# Fitting a nanobody to the helices of tubulin-specific chaperone A

The site on Tilletia tubulin-specific chaperone A posed a problem of mixed chemistry. Its helices set nonpolar side chains beside glutamates, and covering the first without stranding the charges of the second is difficult. The binding effects and structures described here came from computation, not from measurement.

Target sequence: MSNPILFEASSVGAQAANEAFDAYQHTLNKDADRLDHAEAKSQLIRKVRLIVDAAIDRFQEQNDDIVSPDARKEARTVAEEAVVTLLDSEGVRDLQATS

Starting nanobody: QVQLQESGGGLVQAGGSLRLSCAASGRTSSINGMGWFRQAPGKEREFVAAIIWLTGRTYDADSVKGRFAISRDNAKNTVYLQMNSLKPEDTAVYYCAAKDKYSPSLGEFLANYWGQGTQVTVSS

Computed backbone of the complex, before any changes:
């Protein structure tokens, strides 16, 4: 499963994780209530799957093309791994991403 | 903006090894993945290897599988390409590439940032 399309799909997954986690952090900064870690993890995993599927569906629609099941699975897997990594690091994404 | 600087290229005999480095600078927090492409004279640029920054997952082309390995050093904002068992057909300019974390796309040429390239020449 080592080809350039899998890397591109995985980067879609990483972007979904960043997007979901940014929204989650923004909510924490505005609301006094926090979900516990298990609830946050469950919600974020569900959210990244939806974001990945929506991004892939838009690509397929716009290009009249099919993304393989393997590529979609890779994107979802990376999204889940990445968002858990972000949550466990307690939101210091800039340091995590490239520092 | 992100700037990418490759190093480590050169001349090596077949069967030898080289390690390429690519250091990222600038707005490096915008990167979600980095990788390597190569282009030999008269050929199209081809994917070599890449790594997802957050998870460390790696991807490589079938033509280099088992011989090349990509890795990263988070503290230095640097990726490496370890090239072993080099063959004359690996001779090419090797380009570092990076993908932006908020501009995803599906397509083999959609890196957002490119280095200027480093020459690798493998002699028999």
């Amino acid at each position: 499963m080592s080809n350039p399309i899998l890397f591109e799909a995985s980067s879609v997954g990483a972007q979904a994780a960043n997007e979901a986690f940014d929204a989650y952090q923004h909510t924490l900064n505005k609301d006094a209530d926090r979900l516990d870690h298990a609830e946050a993890k469950s919600q974020l995993i569900r959210k990244v799957r939806l974001i990945v599927d929506a991004a892939i569906d838009r690509f397929q629609e716009q290009n009249d093309d099919i993304v393989s099941p393997d590529a979609r699975k890779e994107a979802r897997t990376v999204a889940e791994e990445a968002v858990v990594t972000l949550l466990d690091s307690e939101g210091v994404r800039d340091l995590q991403a490239t520092s | 903006q992100v700037q990418l600087q490759e190093s480590g290229g050169g001349l090596v005999q077949a069967g030898g090894s080289l390690r390429l480095s690519c250091a990222a600078s600038g707005r490096t927090s915008s990167i979600n993945g980095m990788g390597w492409f190569r282009q030999a004279p008269g050929k199209e640029r081809e994917f070599v290897a890449a790594i997802i920054w957050l998870t460390g997952r790696t991807y490589d082309a079938d033509s280099v599988k088992g011989r090349f390995a990509i890795s990263r050093d988070n503290a230095k904002n640097t990726v490496y390409l370890q090239m072993n068992s080099l063959k004359p057909e690996d001779t090419a300019v090797y380009y570092c590439a990076a993908k932006d974390k908020y501009s995803p796309s599906l397509g083999e040429f959609l890196a957002n940032y490119w280095g200027q390239g480093t020459q690798v020449t493998v002699s028999s």

Numbering ran sequentially along each chain, not by an antibody scheme. Every change was made in the binder and compared with the reference, the best design up to that round.

## Round 1: D100->S/Y102->E

In CDR3, D100 had no stable contact and Y102 only grazed target Q15. With D100->S/Y102->E, predicted affinity about matched the reference, which was kept. Neither new residue engaged the target, although the backbone of binder L110 gained a hydrogen bond to target E8. Both side chains seemed peripheral.

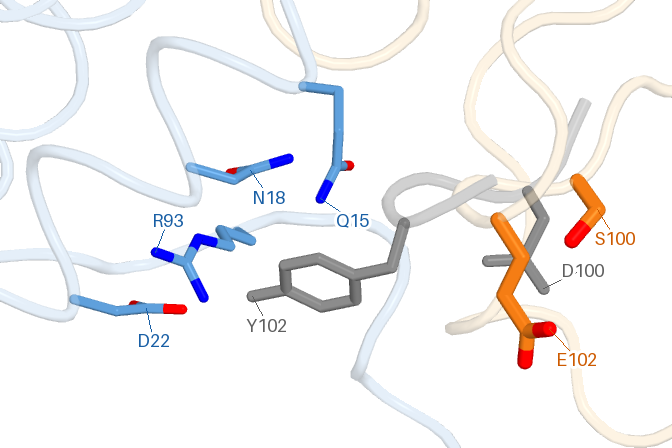
D100->S/Y102->E near target Q15, N18, D22 and R93, with old side chains gray, new ones orange and target residues blue. Here and below, any dashes link polar atoms that lie close in one sampled model; the discussion ignores those that don't recur across predictions.

## Round 2: R57->Q/K99->R

R57 in CDR2 formed salt bridges with target E74 and E81, while K99 in CDR3 lay against target F7 and S11 and paired with E8. Once R57->Q/K99->R was considered, binding was expected to fall sharply, and no reliable complex emerged. Glutamine cannot form salt bridges, and arginine may have been too bulky at 99, but the effects could not be separated.

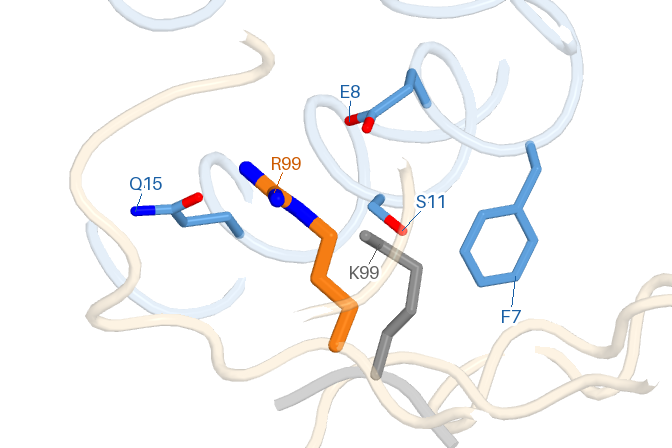
K99->R with target F7, E8, S11 and Q15.

## Round 3: Y59->R/G107->Q

Y59 in CDR2 rested on target L6, F7, S10 and E74 and hydrogen-bonded to E74. G107 in CDR3 brushed target E8. With Y59->R/G107->Q in the sequence, predicted affinity was far lower and the binding mode uncertain. Losing a ring from a partly nonpolar patch was a plausible cause, though Q107 could have contributed.

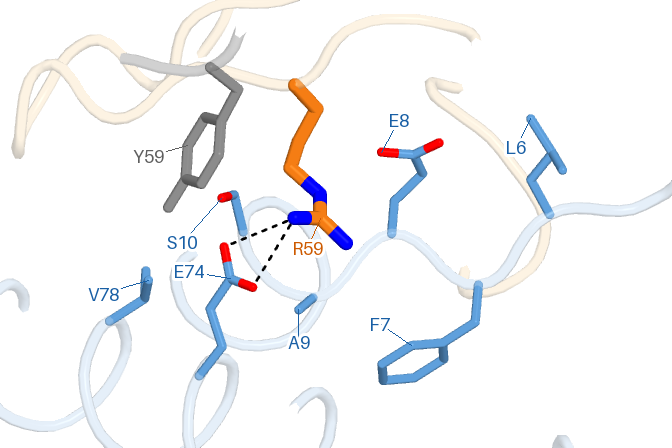
Y59->R among target L6, F7, S10, E74 and V78.

## Round 4: S29->Q/L54->Q

S29 in CDR1 had no lasting contact, whereas L54 in CDR2 covered target A82 and L86. S29->Q/L54->Q left a much weaker predicted binder that could not be placed with confidence. An amide probably suited those nonpolar neighbours poorly.

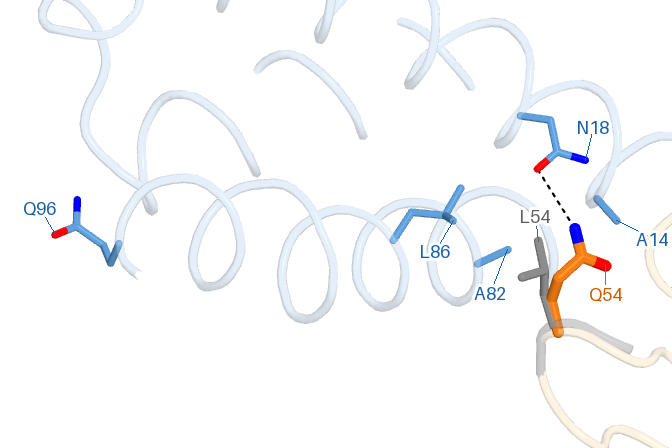
L54->Q beside target A82 and L86.

## Round 5: S29->R/Y59->K

This round paired the unengaged S29 with Y59, the ring against target L6 and F7. Put simply, S29->R/Y59->K was predicted to make the binder stick far less tightly. No trustworthy structure resulted. Lysine might have paired with target E74, but charge seemed a poor substitute for a ring, and R29 was not tested alone.

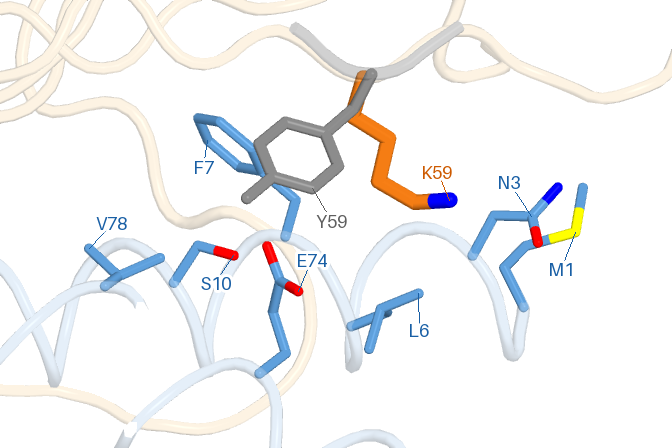
Y59->K among target L6, F7, S10 and E74.

## Round 6: T28->V

T28 in CDR1 made no steady contact. For T28->V, computed affinity was about equal to the reference, and the change was not kept. Valine also stayed clear of the target, so trading a hydroxyl for a methyl probably mattered little.

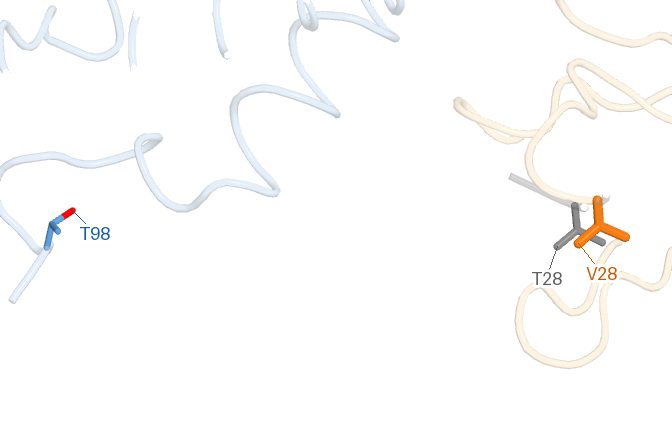
T28->V with target T98.

## Round 7: G107->D/E108->L

G107 and E108 in CDR3 both skimmed target E8. With G107->D/E108->L, binding was expected to stay roughly level, so the reference stood. L108 reached target P4, I5 and E8, while D107 remained marginally near E8. Repulsion between those acids may have offset the new packing, or this edge may simply have offered little.

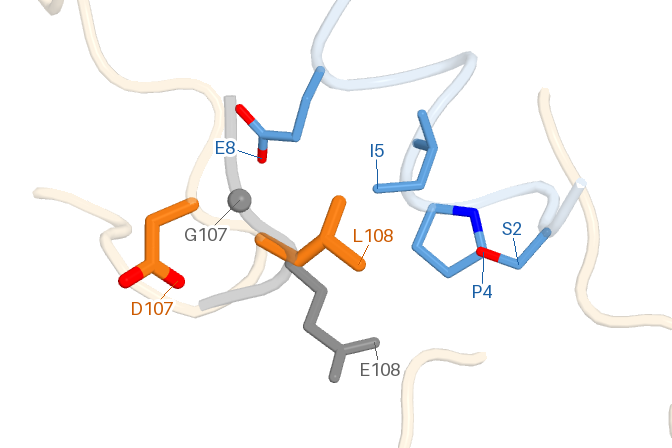
G107->D/E108->L near target S2, P4, I5 and E8.

## Round 8: L54->F/P104->E

L54 sat against target A82 and L86, and P104 in CDR3 grazed target Q15. Once L54->F/P104->E was in place, predicted affinity was much lower, with no dependable binding mode. Together with round 4, this suggested that position 54 needed leucine's shape as well as its nonpolar character. Removing the proline could also have loosened CDR3.

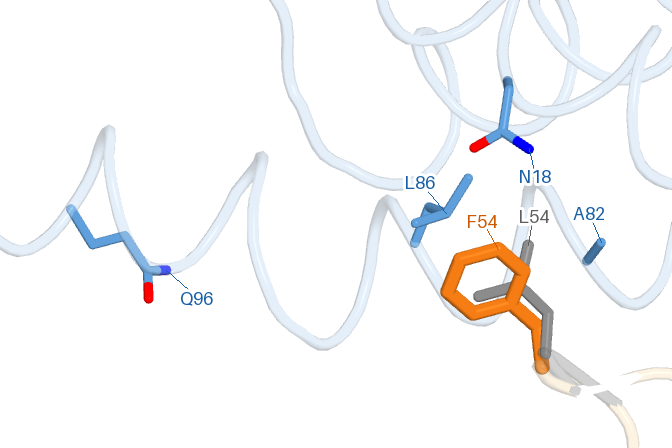
L54->F near target N18, A82, L86 and Q96.

## Round 9: N112->Y

N112 in CDR3 had no persistent contact. N112->Y left a stronger predicted binder and became the reference. The tyrosine lay against target F7 and E8 and hydrogen-bonded to E8, while binder K99 lost its salt bridge to that glutamate. A long aromatic with a polar tip apparently served both neighbours well enough to outweigh the loss.

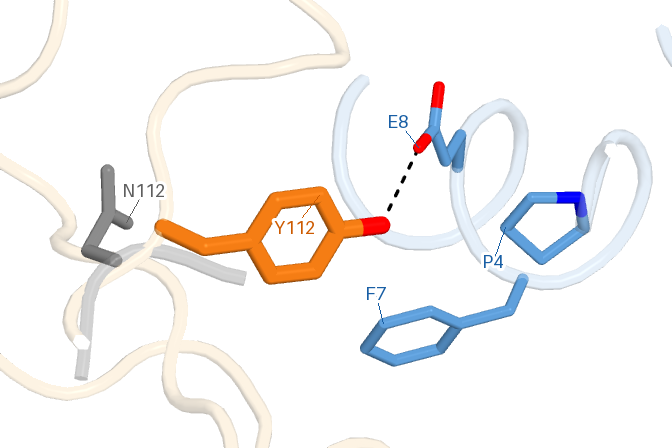
N112->Y beside target P4, F7 and E8.

## Round 10: A50->L/K99->G

A50 in CDR2 touched target F7, and K99 still contacted target F7 and S11. A50->L/K99->G was predicted to make the binder stick much less tightly, and the complex could not be modelled reliably. Leucine may have crowded F7, while glycine removed one wall around it. With round 2, this hinted at a close fit for lysine.

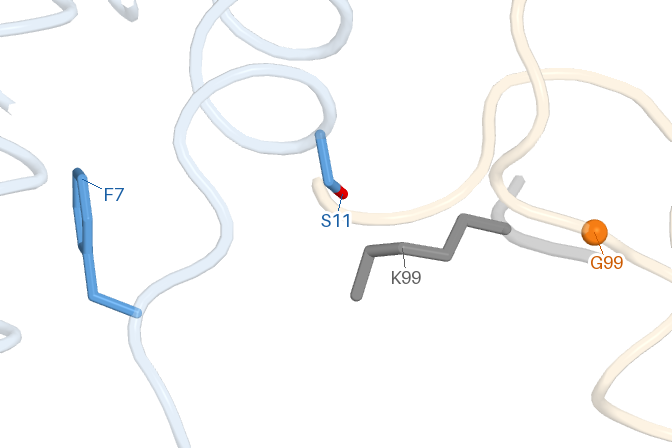
K99->G with target F7 and S11.

## Round 11: S105->T

S105 in CDR3 had no stable partner on the target. For S105->T, predicted affinity essentially matched the reference, which stayed in place. Threonine found no partner either, so its extra methyl probably had nothing to cover.

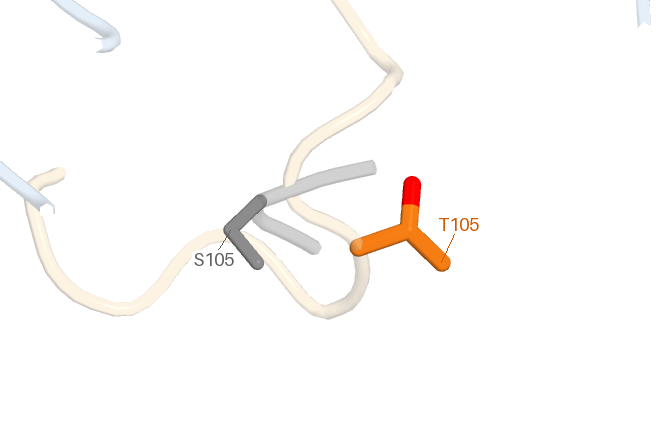
S105->T, with the old binder overlaid on the new pose and no target residue close enough to draw.

## Round 12: I52->V/G107->W

I52 in CDR2 contacted target F7, S10 and S11, while G107 now had no steady contact. With I52->V/G107->W, binding was expected to decrease. The binder shifted, leaving V52 only grazing target S10 and V78, while W107 met target E8, A9, F59 and V67. Binder K99 regained its salt bridge, and the backbone of binder D60 hydrogen-bonded to target N3. These gains apparently did not repay the lost central packing, though either change could have caused the shift.

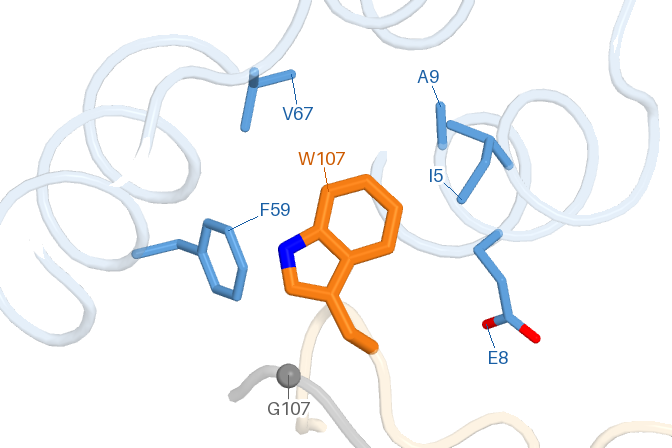
G107->W near target I5, E8, A9, F59 and V67, with the old binder overlaid on the new pose.

## Round 13: K101->Y/Y102->R

K101 in CDR3 touched target N18 and formed a backbone hydrogen bond to Q15, which Y102 brushed. Once K101->Y/Y102->R was in the sequence, predicted affinity was higher, and both changes were carried forward. Y101 kept the hydrogen bond and spread across target A14, Q15 and N18, while binder S105 met target V12. R102 made no stable contact, so the ring's broader coverage was the likelier, though unisolated, cause.

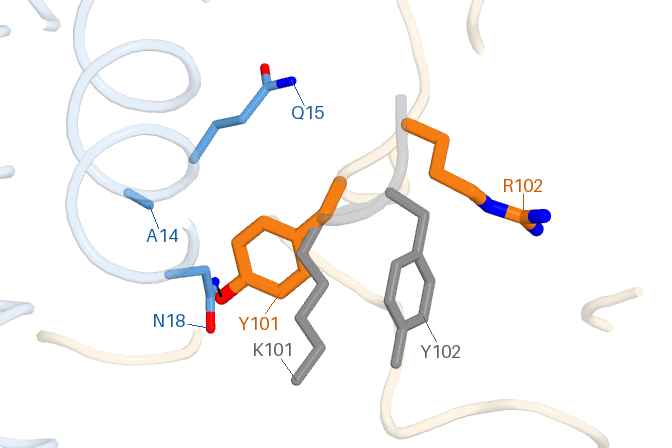
K101->Y/Y102->R with target A14, Q15 and N18.

## Round 14: T55->I/L106->T

T55 in CDR2 lay against target E81 and A82, and L106 in CDR3 against target E8, A9, V12 and F59. T55->I/L106->T left a stronger predicted binder, the new reference. I55 additionally reached target V78, and binder K99 recovered its salt bridge with target E8. T106 lost the leucine's contacts, binder S105 left target V12, and binder R57 lost its packing against target E81. Better nonpolar coverage and the restored ion pair may have outweighed those losses, but neither change was tested alone.

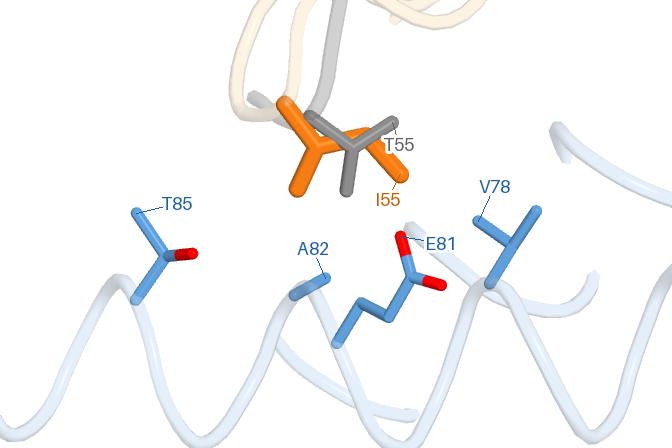
T55->I beside target V78, E81, A82 and T85.

## Round 15: Y59->H/Y112->L

Both tyrosines touched target F7, with Y59 hydrogen-bonded to target E74 and Y112 to target E8. Y59->H/Y112->L was predicted to make the binder stick far less tightly. H59 retained contact with target L6, F7 and E74 and hydrogen-bonded to S10 and E74, and binder F47 gained contact with target N3. L112, however, disengaged, suggesting that it lacked tyrosine's reach and hydroxyl. The smaller ring at 59 may also have cost something.

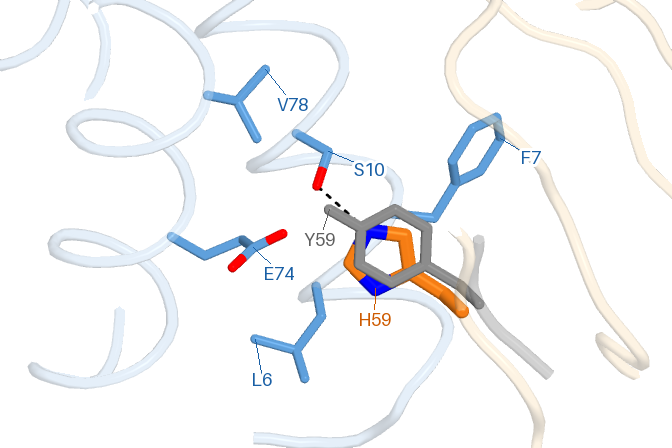
Y59->H among target L6, F7, S10, E74 and V78.

## Round 16: G33->N/Y112->I

G33 in CDR1 skimmed target F7, while Y112 held target F7 and E8. For G33->N/Y112->I, computed affinity fell far below the reference. N33 met F7, I112 made no steady contact, and the binder shifted. Binder N32 moved its packing from target S11 to Q15, and binder S105 hydrogen-bonded to target E19 and R58. Binder K99 left F7, and Y101 lost its backbone hydrogen bond. Crowding at 33, the missing ring at 112, or both could have been responsible.

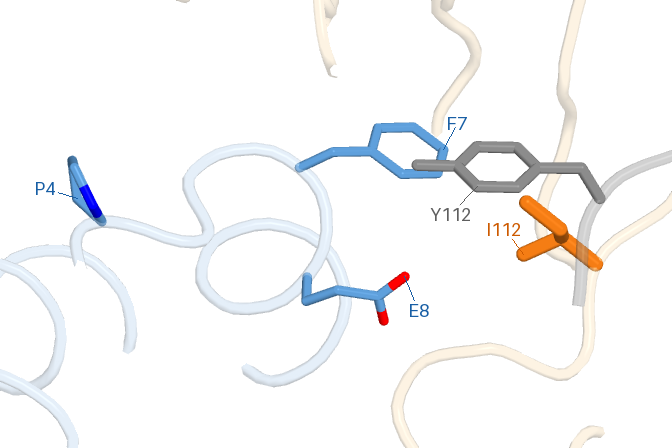
Y112->I near target P4, F7 and E8.

## Round 17: Y59->Q/Y101->F

Y59 spanned target L6, F7, S10 and E74, and Y101 covered target A14, Q15 and N18. With Y59->Q/Y101->F, binding was expected to drop steeply, and no credible complex formed. Phenylalanine kept the ring at 101, so suspicion fell mainly on position 59, where every replacement had accompanied a large predicted loss.

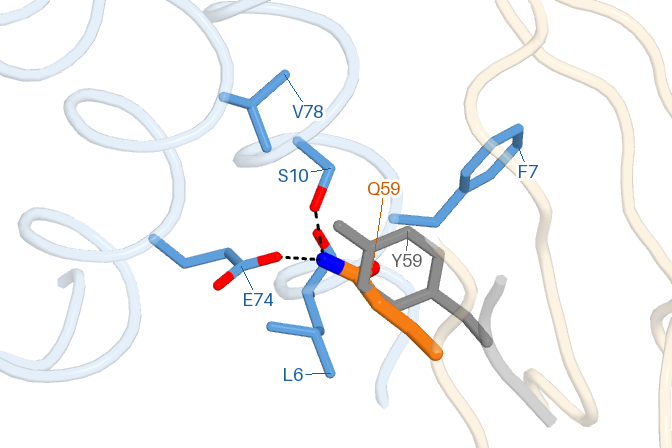
Y59->Q among target L6, F7, S10, E74 and V78.

## The final design and what the target wants

The best design came from round 14 and carried T55->I/K101->Y/Y102->R/L106->T/N112->Y. Its interface was modelled with confidence, and its predicted binding was far better than at the start.

Final nanobody: QVQLQESGGGLVQAGGSLRLSCAASGRTSSINGMGWFRQAPGKEREFVAAIIWLIGRTYDADSVKGRFAISRDNAKNTVYLQMNSLKPEDTAVYYCAAKDYRSPSTGEFLAYYWGQGTQVTVSS

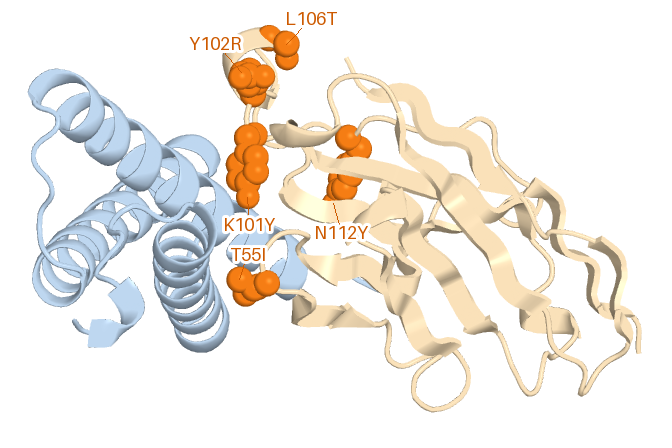
The whole final complex, with the target pale blue, the binder pale orange and side chains that differ from the start as orange spheres.

The predictions favored enclosing target F7 with binder F47, A50, I52, Y59, K99 and Y112. Tyrosine suited 59 and 112, each supplying a ring for packing and a hydrogen bond to a glutamate, though only the gain at 112 was isolated. Positive side chains at 57 and 99 complemented target E74, E81 and E8. Aliphatic residues at 54 and 55 covered the helix from target V78 to L86, and an aromatic at 101 covered target A14, Q15 and N18.

The predictions disfavored designs that replaced Y59, Y112, L54, K99 or R57, shortened I52, or enlarged positions 33 and 50 beside target F7. All of those warnings rested on paired changes. The substitutions tried at 28, 100, 105 and 108 brought no predicted benefit, and new contacts at the rim did not make up for a disturbed centre.